# Mutational review of a minibinder against a YdeI/OmpD-associated protein

The target is a YdeI/OmpD-associated family protein from Bacteroidales.

Target sequence: MEVTLLLDIDSREELYRWFVENHGTVGDFWLRVNRAAEDCPGVIRYVDAVEVALCFGWIDSTMKRIDDGKAVQHFTPRRKGCNWCEHNVERCRRLIRRGEMTPAGLAVIPDLDPAHFVFEDWVLAAIRADRKAWKFFRSLPENYRRIKIDRIQHYKHTGRTDYAEKTLQKFISDCHDGRIQPGWSDFGRLENY

Starting minibinder: MTIEDLKEFAKQSDVTAEDVLDFIVLNPEELGGTTDSDVYNLDKIIDYVLKNEDSITKEQVLGIFLARFFEIFEGLSEEMEKLDD

Modelled complex:
């Protein structure tokens, strides 16, 4: 997979402007991104890049290492009707509320009603079997629950049943111990919006 | 859990290739796996490791993950094909 376009953009606002001009005519691009909590001068935050891409109906895909081992993130237009992880659906809910979503983004988003997310019986039954885990689970924000359970259900839906069970048991164990798994809130953005 | 925690875990003598894979899959947020692309790439890593479980080493599993997903799959597949020579 060749790096045909590597953007030299390091800010959310600059990337948004680039998308305004180019999202309808460019087929894909690559961008260096920072996934760490600490700011990295000259590198846009990954979550900012993903949010901007979602506003225009684009998605991050794979990564590639280029010169000196530096990693760059690939972005492509999202195809209508493709599967969406709940984390990206939740990002879209927030972006719409913030008024940042464009018509291009709206054209490809799935059903955003969180009441239509299905917590499947096999997951709920397993959590319920550990009373301490169930009590903690019910106390957690619903969007956290949807995001984490979506990943567990993904492994079941795609035939990776061993990892469906392993991820479920880790989730139950963390709930039993009163522990919130990290990485869900986009550094707090999804907690209160 | 960090990349250094994963590396240190993989050094333990009784840790297997499957144990390294489990560590990666069960800690994706700590290791950079929180998006659609991360889910897809972890699916590919899982499938590749399990298909090759009789021959793959824990160092190869670690190398696939540390070299960040799909591009390294392409590179590692080419190296694995050369080993058949």

All structures and binding effects described here are computed predictions, not measurements.

## V25Q and D36S

The variant combining V25Q and D36S ranks far worse than the starting design, which remains the template. Binder V25, in helix 2, normally packs against target Y155 and Y163. Binder D36, in helix 3, forms a salt bridge with target R78 and hydrogen bonds to N88 and the C85 backbone. The variant cannot be placed reliably on the target, so its contacts are unknown. A polar amide against aromatic rings and the loss of the aspartate's charge are both plausible causes.

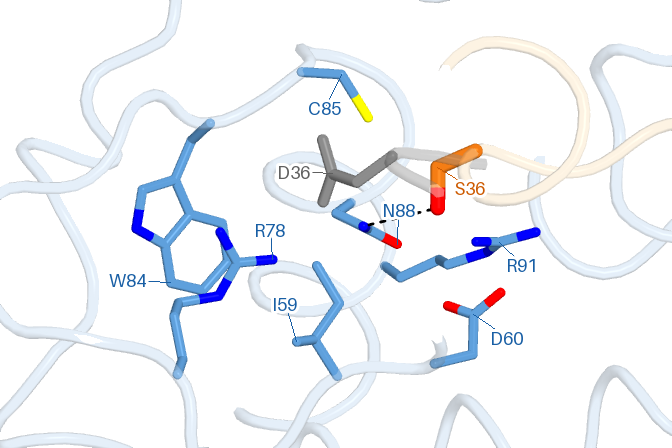
Close-up of D36S near target R78, C85 and N88, with the old side chain in gray, the new one in orange and target residues in blue. Dashes in these pictures mark polar contacts in a single prediction; only those that persist from model to model count as bonds in the text.

## D22E and V25Y

Together, D22E and V25Y are predicted to be strongly deleterious, and the template stands. In binder helix 2, D22 hydrogen-bonds to target Y163, rests against it and pairs with K166. The longer glutamate keeps only the salt bridge. Tyrosine at binder position 25 lies against target Y163 and K166 and makes a backbone hydrogen bond with Y155, but no longer packs on that ring. The whole binder shifts, suggesting that this patch does not readily accept the pair of larger side chains.

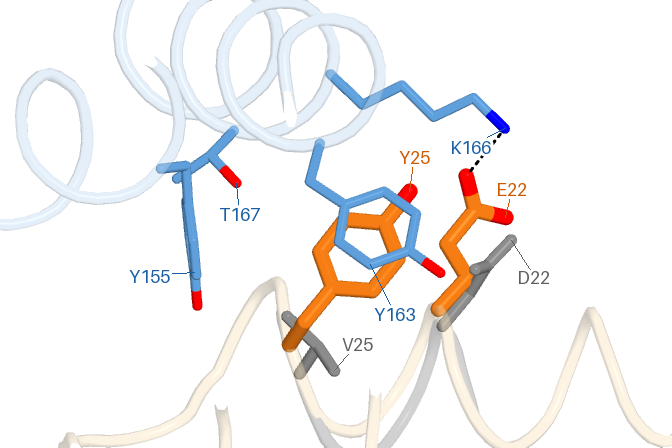
D22E and V25Y beside target Y155, Y163, K166 and T167.

## E71G and F73Y

With E71G and F73Y, both in the loop after binder helix 4, the design ranks better and becomes the new template. Binder F73 has no persistent target contact, whereas tyrosine packs against target R65 and hydrogen-bonds to its backbone. Binder E71 only grazes target M63, and glycine is similarly peripheral. The added hydroxyl offers a reasonable explanation, although glycine may also help the loop settle, and neither mutation is tested alone.

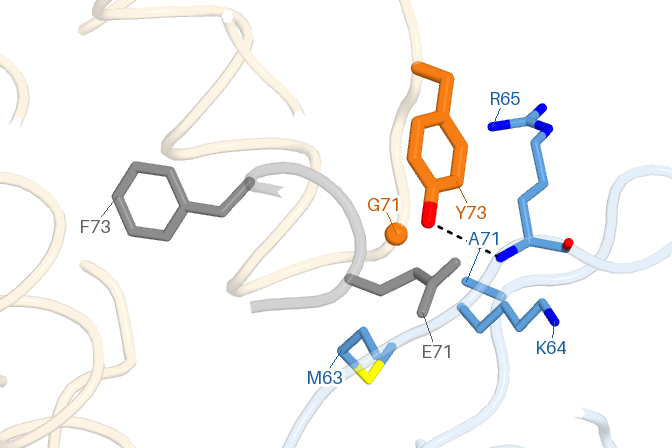
E71G and F73Y near target M63, R65 and A71, with the old binder laid onto the new pose.

## I46K and R68K

The I46K and R68K variant ranks far worse than the template and is dropped. Binder I46, in helix 3, packs against target Y155, R160 and Y163. Lysine loses Y155 and brings a positive charge close to R160, a likely source of the penalty. In binder helix 4, R68 barely reaches the target, and its lysine replacement gains a hydrogen bond to target T62, which does not rescue the variant.

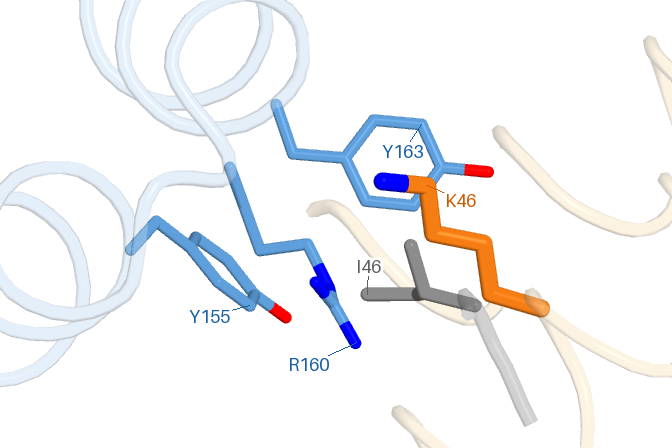
I46K among target Y155, R160 and Y163.

## D38A and F69L

Pairing D38A with F69L is predicted to be strongly deleterious, so neither is kept. Both binder positions engage target R35: D38 in helix 3 through a salt bridge, and F69 in helix 4 through a backbone hydrogen bond. Neither replacement holds a lasting contact. The binder also moves, and helix 2 loses contacts with target K166 and T167. Releasing R35 may loosen the wider interface, though leucine could also alter the binder's own packing.

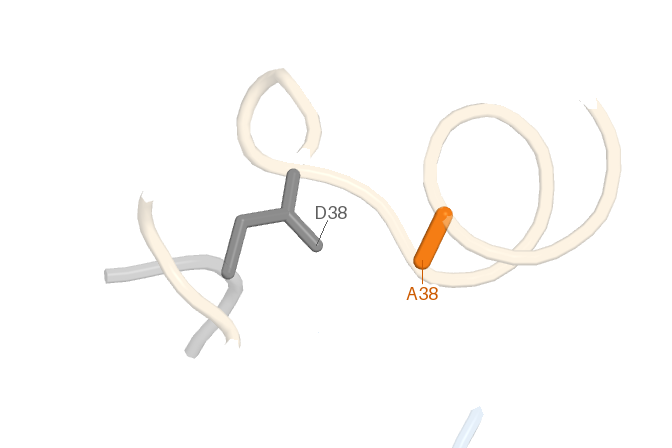
D38A, with the old binder laid onto the new pose and no target residue close enough to draw.

## L21M and D22E

L21M with D22E ranks far worse, leaving the template unchanged. In binder helix 2, L21 packs against target Y163, which methionine only brushes. Glutamate at binder position 22 preserves the salt bridge to target K166 but again gives up both the hydrogen bond and the packing with Y163. Both D22E variants lose these contacts, suggesting that aspartate's length matters along with its charge, although each carries another mutation.

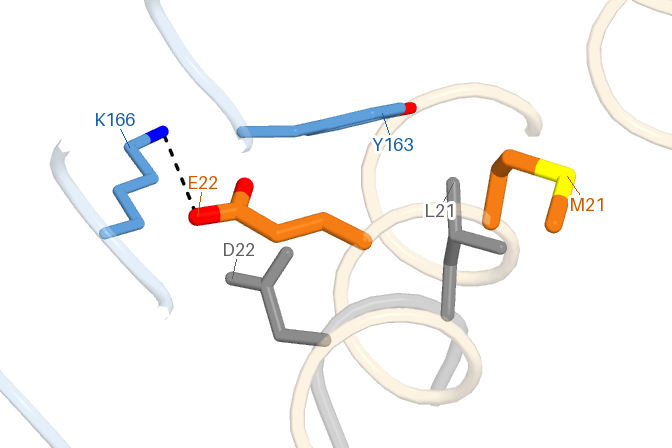
L21M and D22E next to target Y163 and K166.

## D36V and N41Q

The helix 3 mutations D36V and N41Q are jointly predicted to be deleterious and are not carried forward. Binder D36 ties together target R78, N88 and the C85 backbone while packing against I59 and W84. Valine can make neither a salt bridge nor side-chain hydrogen bonds, and it loses steady contact altogether. Glutamine at binder position 41 packs on target S61, which asparagine only skims, but this seems too little to compensate.

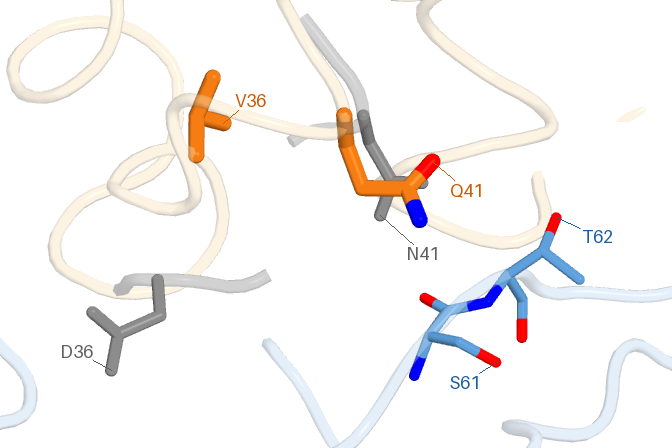
D36V and N41Q with target S61 and T62, the old binder laid onto the new pose.

## T35D and D38S

The effect of T35D with D38S is predicted to be neutral, and the template is retained. Binder T35, in the loop before helix 3, hydrogen-bonds to target Y46 and D60. Aspartate keeps the Y46 bond, leaves D60 and forms a salt bridge with target R91. Serine at binder position 38 loses the salt bridge to target R35 but also removes a negative charge near D60. These changes may offset one another. The R35 salt bridge is dispensable here, so its loss may not fully explain the earlier D38A and F69L result.

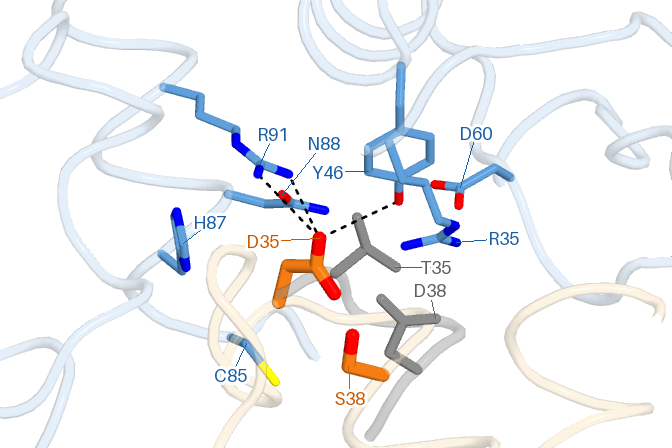
T35D and D38S with target R35, Y46, D60, H87 and R91.

## V25I and F70L

The variant carrying V25I and F70L ranks worse and is set aside. Isoleucine at binder position 25 packs against the same target tyrosines as valine, Y155 and Y163. In binder helix 4, F70 lies against target R35, whereas leucine leaves it and only grazes M63. The pose shifts as well. Losing an aromatic face beside the arginine could be responsible, as could extra bulk at position 25.

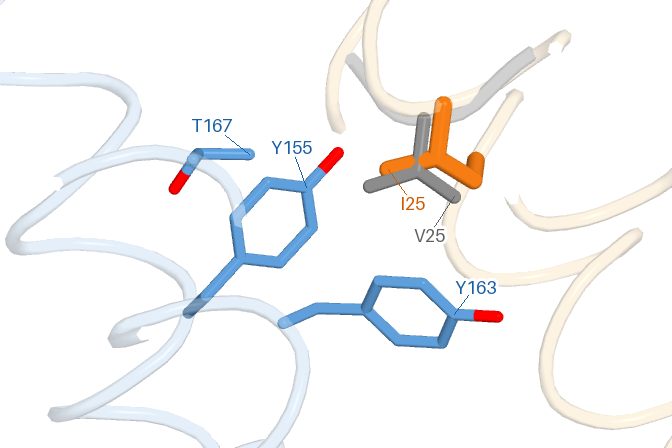
V25I against target Y155, Y163 and T167.

## P28F and T34S

Combined, P28F and T34S are predicted to be beneficial, and this variant takes over as the template. Binder position 28, in helix 2, packs on target R151 before and after, but phenylalanine offers a broader surface and removes proline's backbone constraint. Nearby, binder V25 gains a backbone hydrogen bond with R151. Serine at binder loop position 34 keeps threonine's packing on target H87 and its side-chain hydrogen bond to R91, while losing the backbone one. A better fit around R151 is plausible, but the credit belongs to the pair.

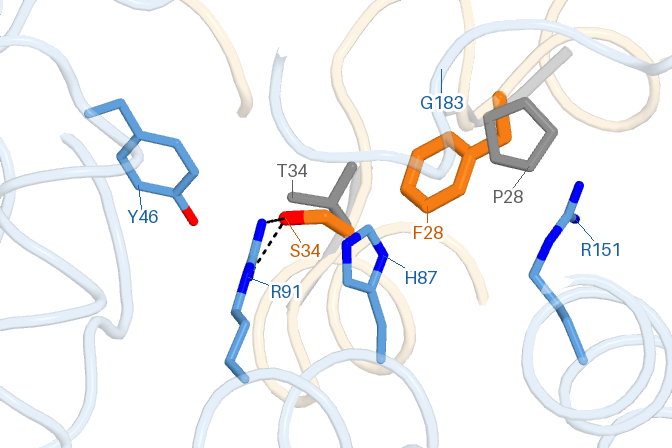
P28F and T34S with target H87, R91 and R151.

## E53K and I64L

E53K with I64L ranks about level with the template, which stays. Binder position 53 lies in a loop and position 64 in helix 4, and neither holds a steady target contact before or after mutation. That probably explains why a charge reversal and a conservative hydrophobic swap make so little difference.

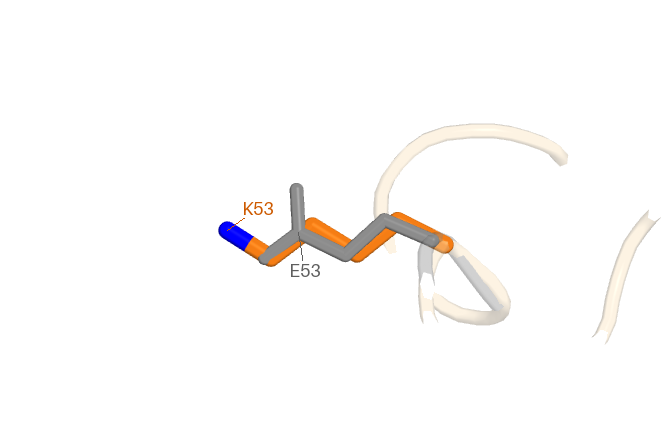
E53K, with no target residue near enough to be shown.

## E18K and E53K

Reversing charges with E18K and E53K is predicted to be neutral, so the template is unchanged. Binder E18, in helix 2, forms a salt bridge with target K166 but sits near the like-charged D162. Lysine inverts this arrangement, pairing with D162 while approaching K166. Either charge thus meets both attraction and repulsion, which may account for the tie. Binder position 53 again makes no lasting contact.

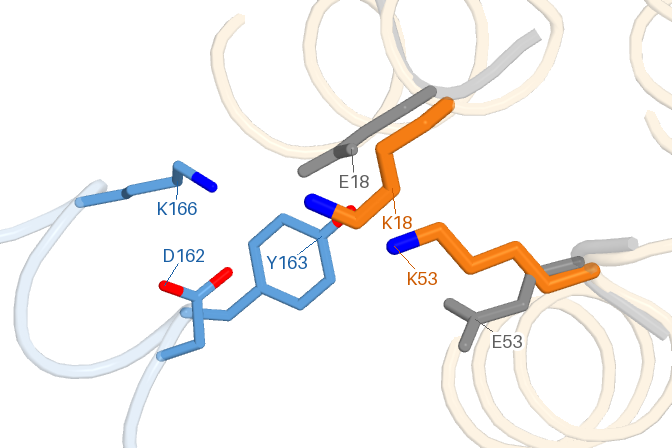
The E18K and E53K variant, showing target D162, Y163 and K166.

## I72E and L76V

The I72E and L76V variant ranks neither better nor worse and is not adopted. Both positions lie in the binder loop that carries Y73, yet neither the old nor the new side chains engage the target consistently. This loop appears to tolerate changes at positions that stay off the interface.

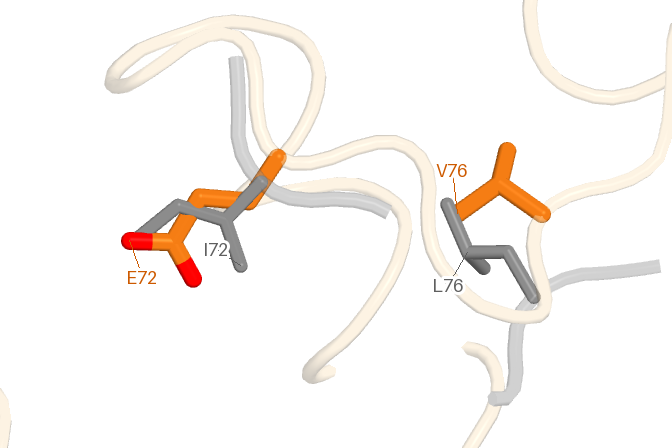
I72E and L76V, with no target residue within drawing range.

## V25I and F28L

Introducing V25I and F28L is predicted to be strongly deleterious, and the template holds. Binder I25 still packs on target Y155 and Y163, but the backbone hydrogen bond to R151 disappears. Leucine at binder position 28 still contacts R151, now without an aromatic ring. Farther along helix 2, binder E18 loses its salt bridge to target K166. These modest local changes do not fully explain the size of the drop. Both V25I variants rank worse, but each also replaces a phenylalanine, so the cause remains open.

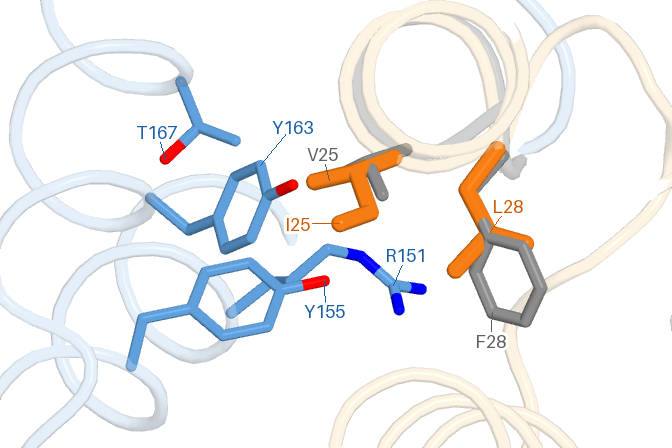
V25I and F28L beside target R151, Y155, Y163 and T167.

## E18K and E79L

For E18K with E79L the prediction is neutral, and neither mutation is kept. Binder K18 again trades the salt bridge with target K166 for one with D162. Position 79, in binder helix 5, has no steady target contact as glutamate or leucine, so the added hydrophobic surface seems to go unused.

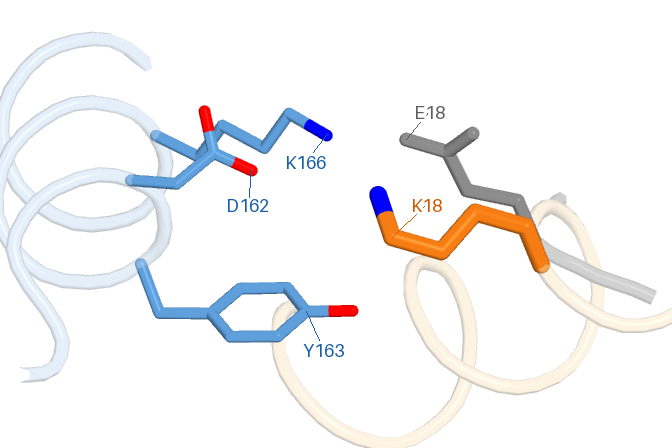
E18K with target D162, Y163 and K166.

## E18K and I72E

E18K together with I72E ranks about the same as the template, which remains in place. Binder K18 once more pairs with target D162 while lying near K166. Glutamate at binder loop position 72 just reaches target R65, unlike isoleucine, but forms no salt bridge. The neutral result for every E18K variant suggests that this site accepts either charge.

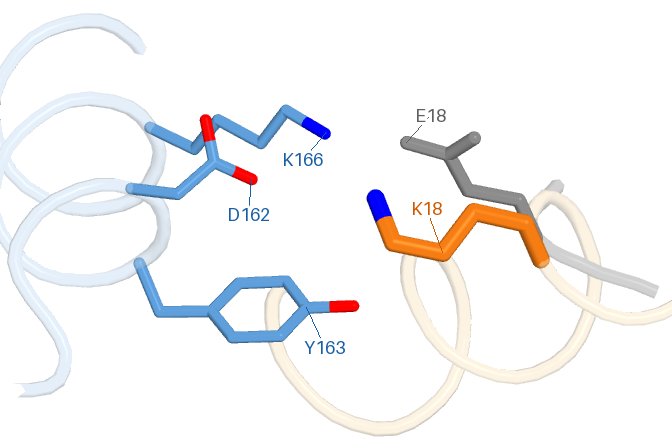
E18K in this variant, alongside target D162, Y163 and K166.

## The final design and what the target favors

The best design overall carries P28F, T34S, E71G and F73Y. It ranks far better than the starting design, and its interface is predicted with confidence.

Final sequence: MTIEDLKEFAKQSDVTAEDVLDFIVLNFEELGGSTDSDVYNLDKIIDYVLKNEDSITKEQVLGIFLARFFGIYEGLSEEMEKLDD

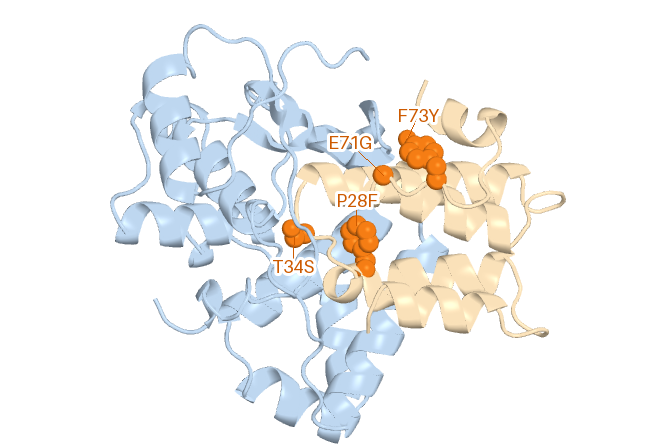
The whole final complex, with the target in pale blue, the binder in pale orange and side chains that differ from the start as orange spheres.

Because the mutations come in pairs, preferences at single positions are inferences. The predictions favor compact hydrophobic side chains against target Y155 and Y163, supplied by binder L21, V25 and I46, together with the short acid D22, which engages both Y163 and K166. Variants with a larger or more polar residue at binder position 25, glutamate at 22 or lysine at 46 all rank worse.

Acidic binder residues meet the target's positive charges: D36 pairs with R78 within a hydrogen-bond network, E29 with K148 and R151, and D43 and D47 with R160. Of these only D36 is varied, and the predictions favor keeping it. Small hydroxyl side chains at binder positions 34 and 35 suit the polar patch around target Y46, D60 and R91, although T35D with D38S is tolerated.

The predictions also favor aromatic residues near the target's arginines: binder F28 at R151, F69 and F70 by R35, and Y73 at R65. Every variant replacing one of these phenylalanines with leucine ranks worse, so that swap is best avoided. Binder position 18 accepts either charge, and the mutations tried at 53, 64, 72, 76 and 79 have little predicted effect on binding.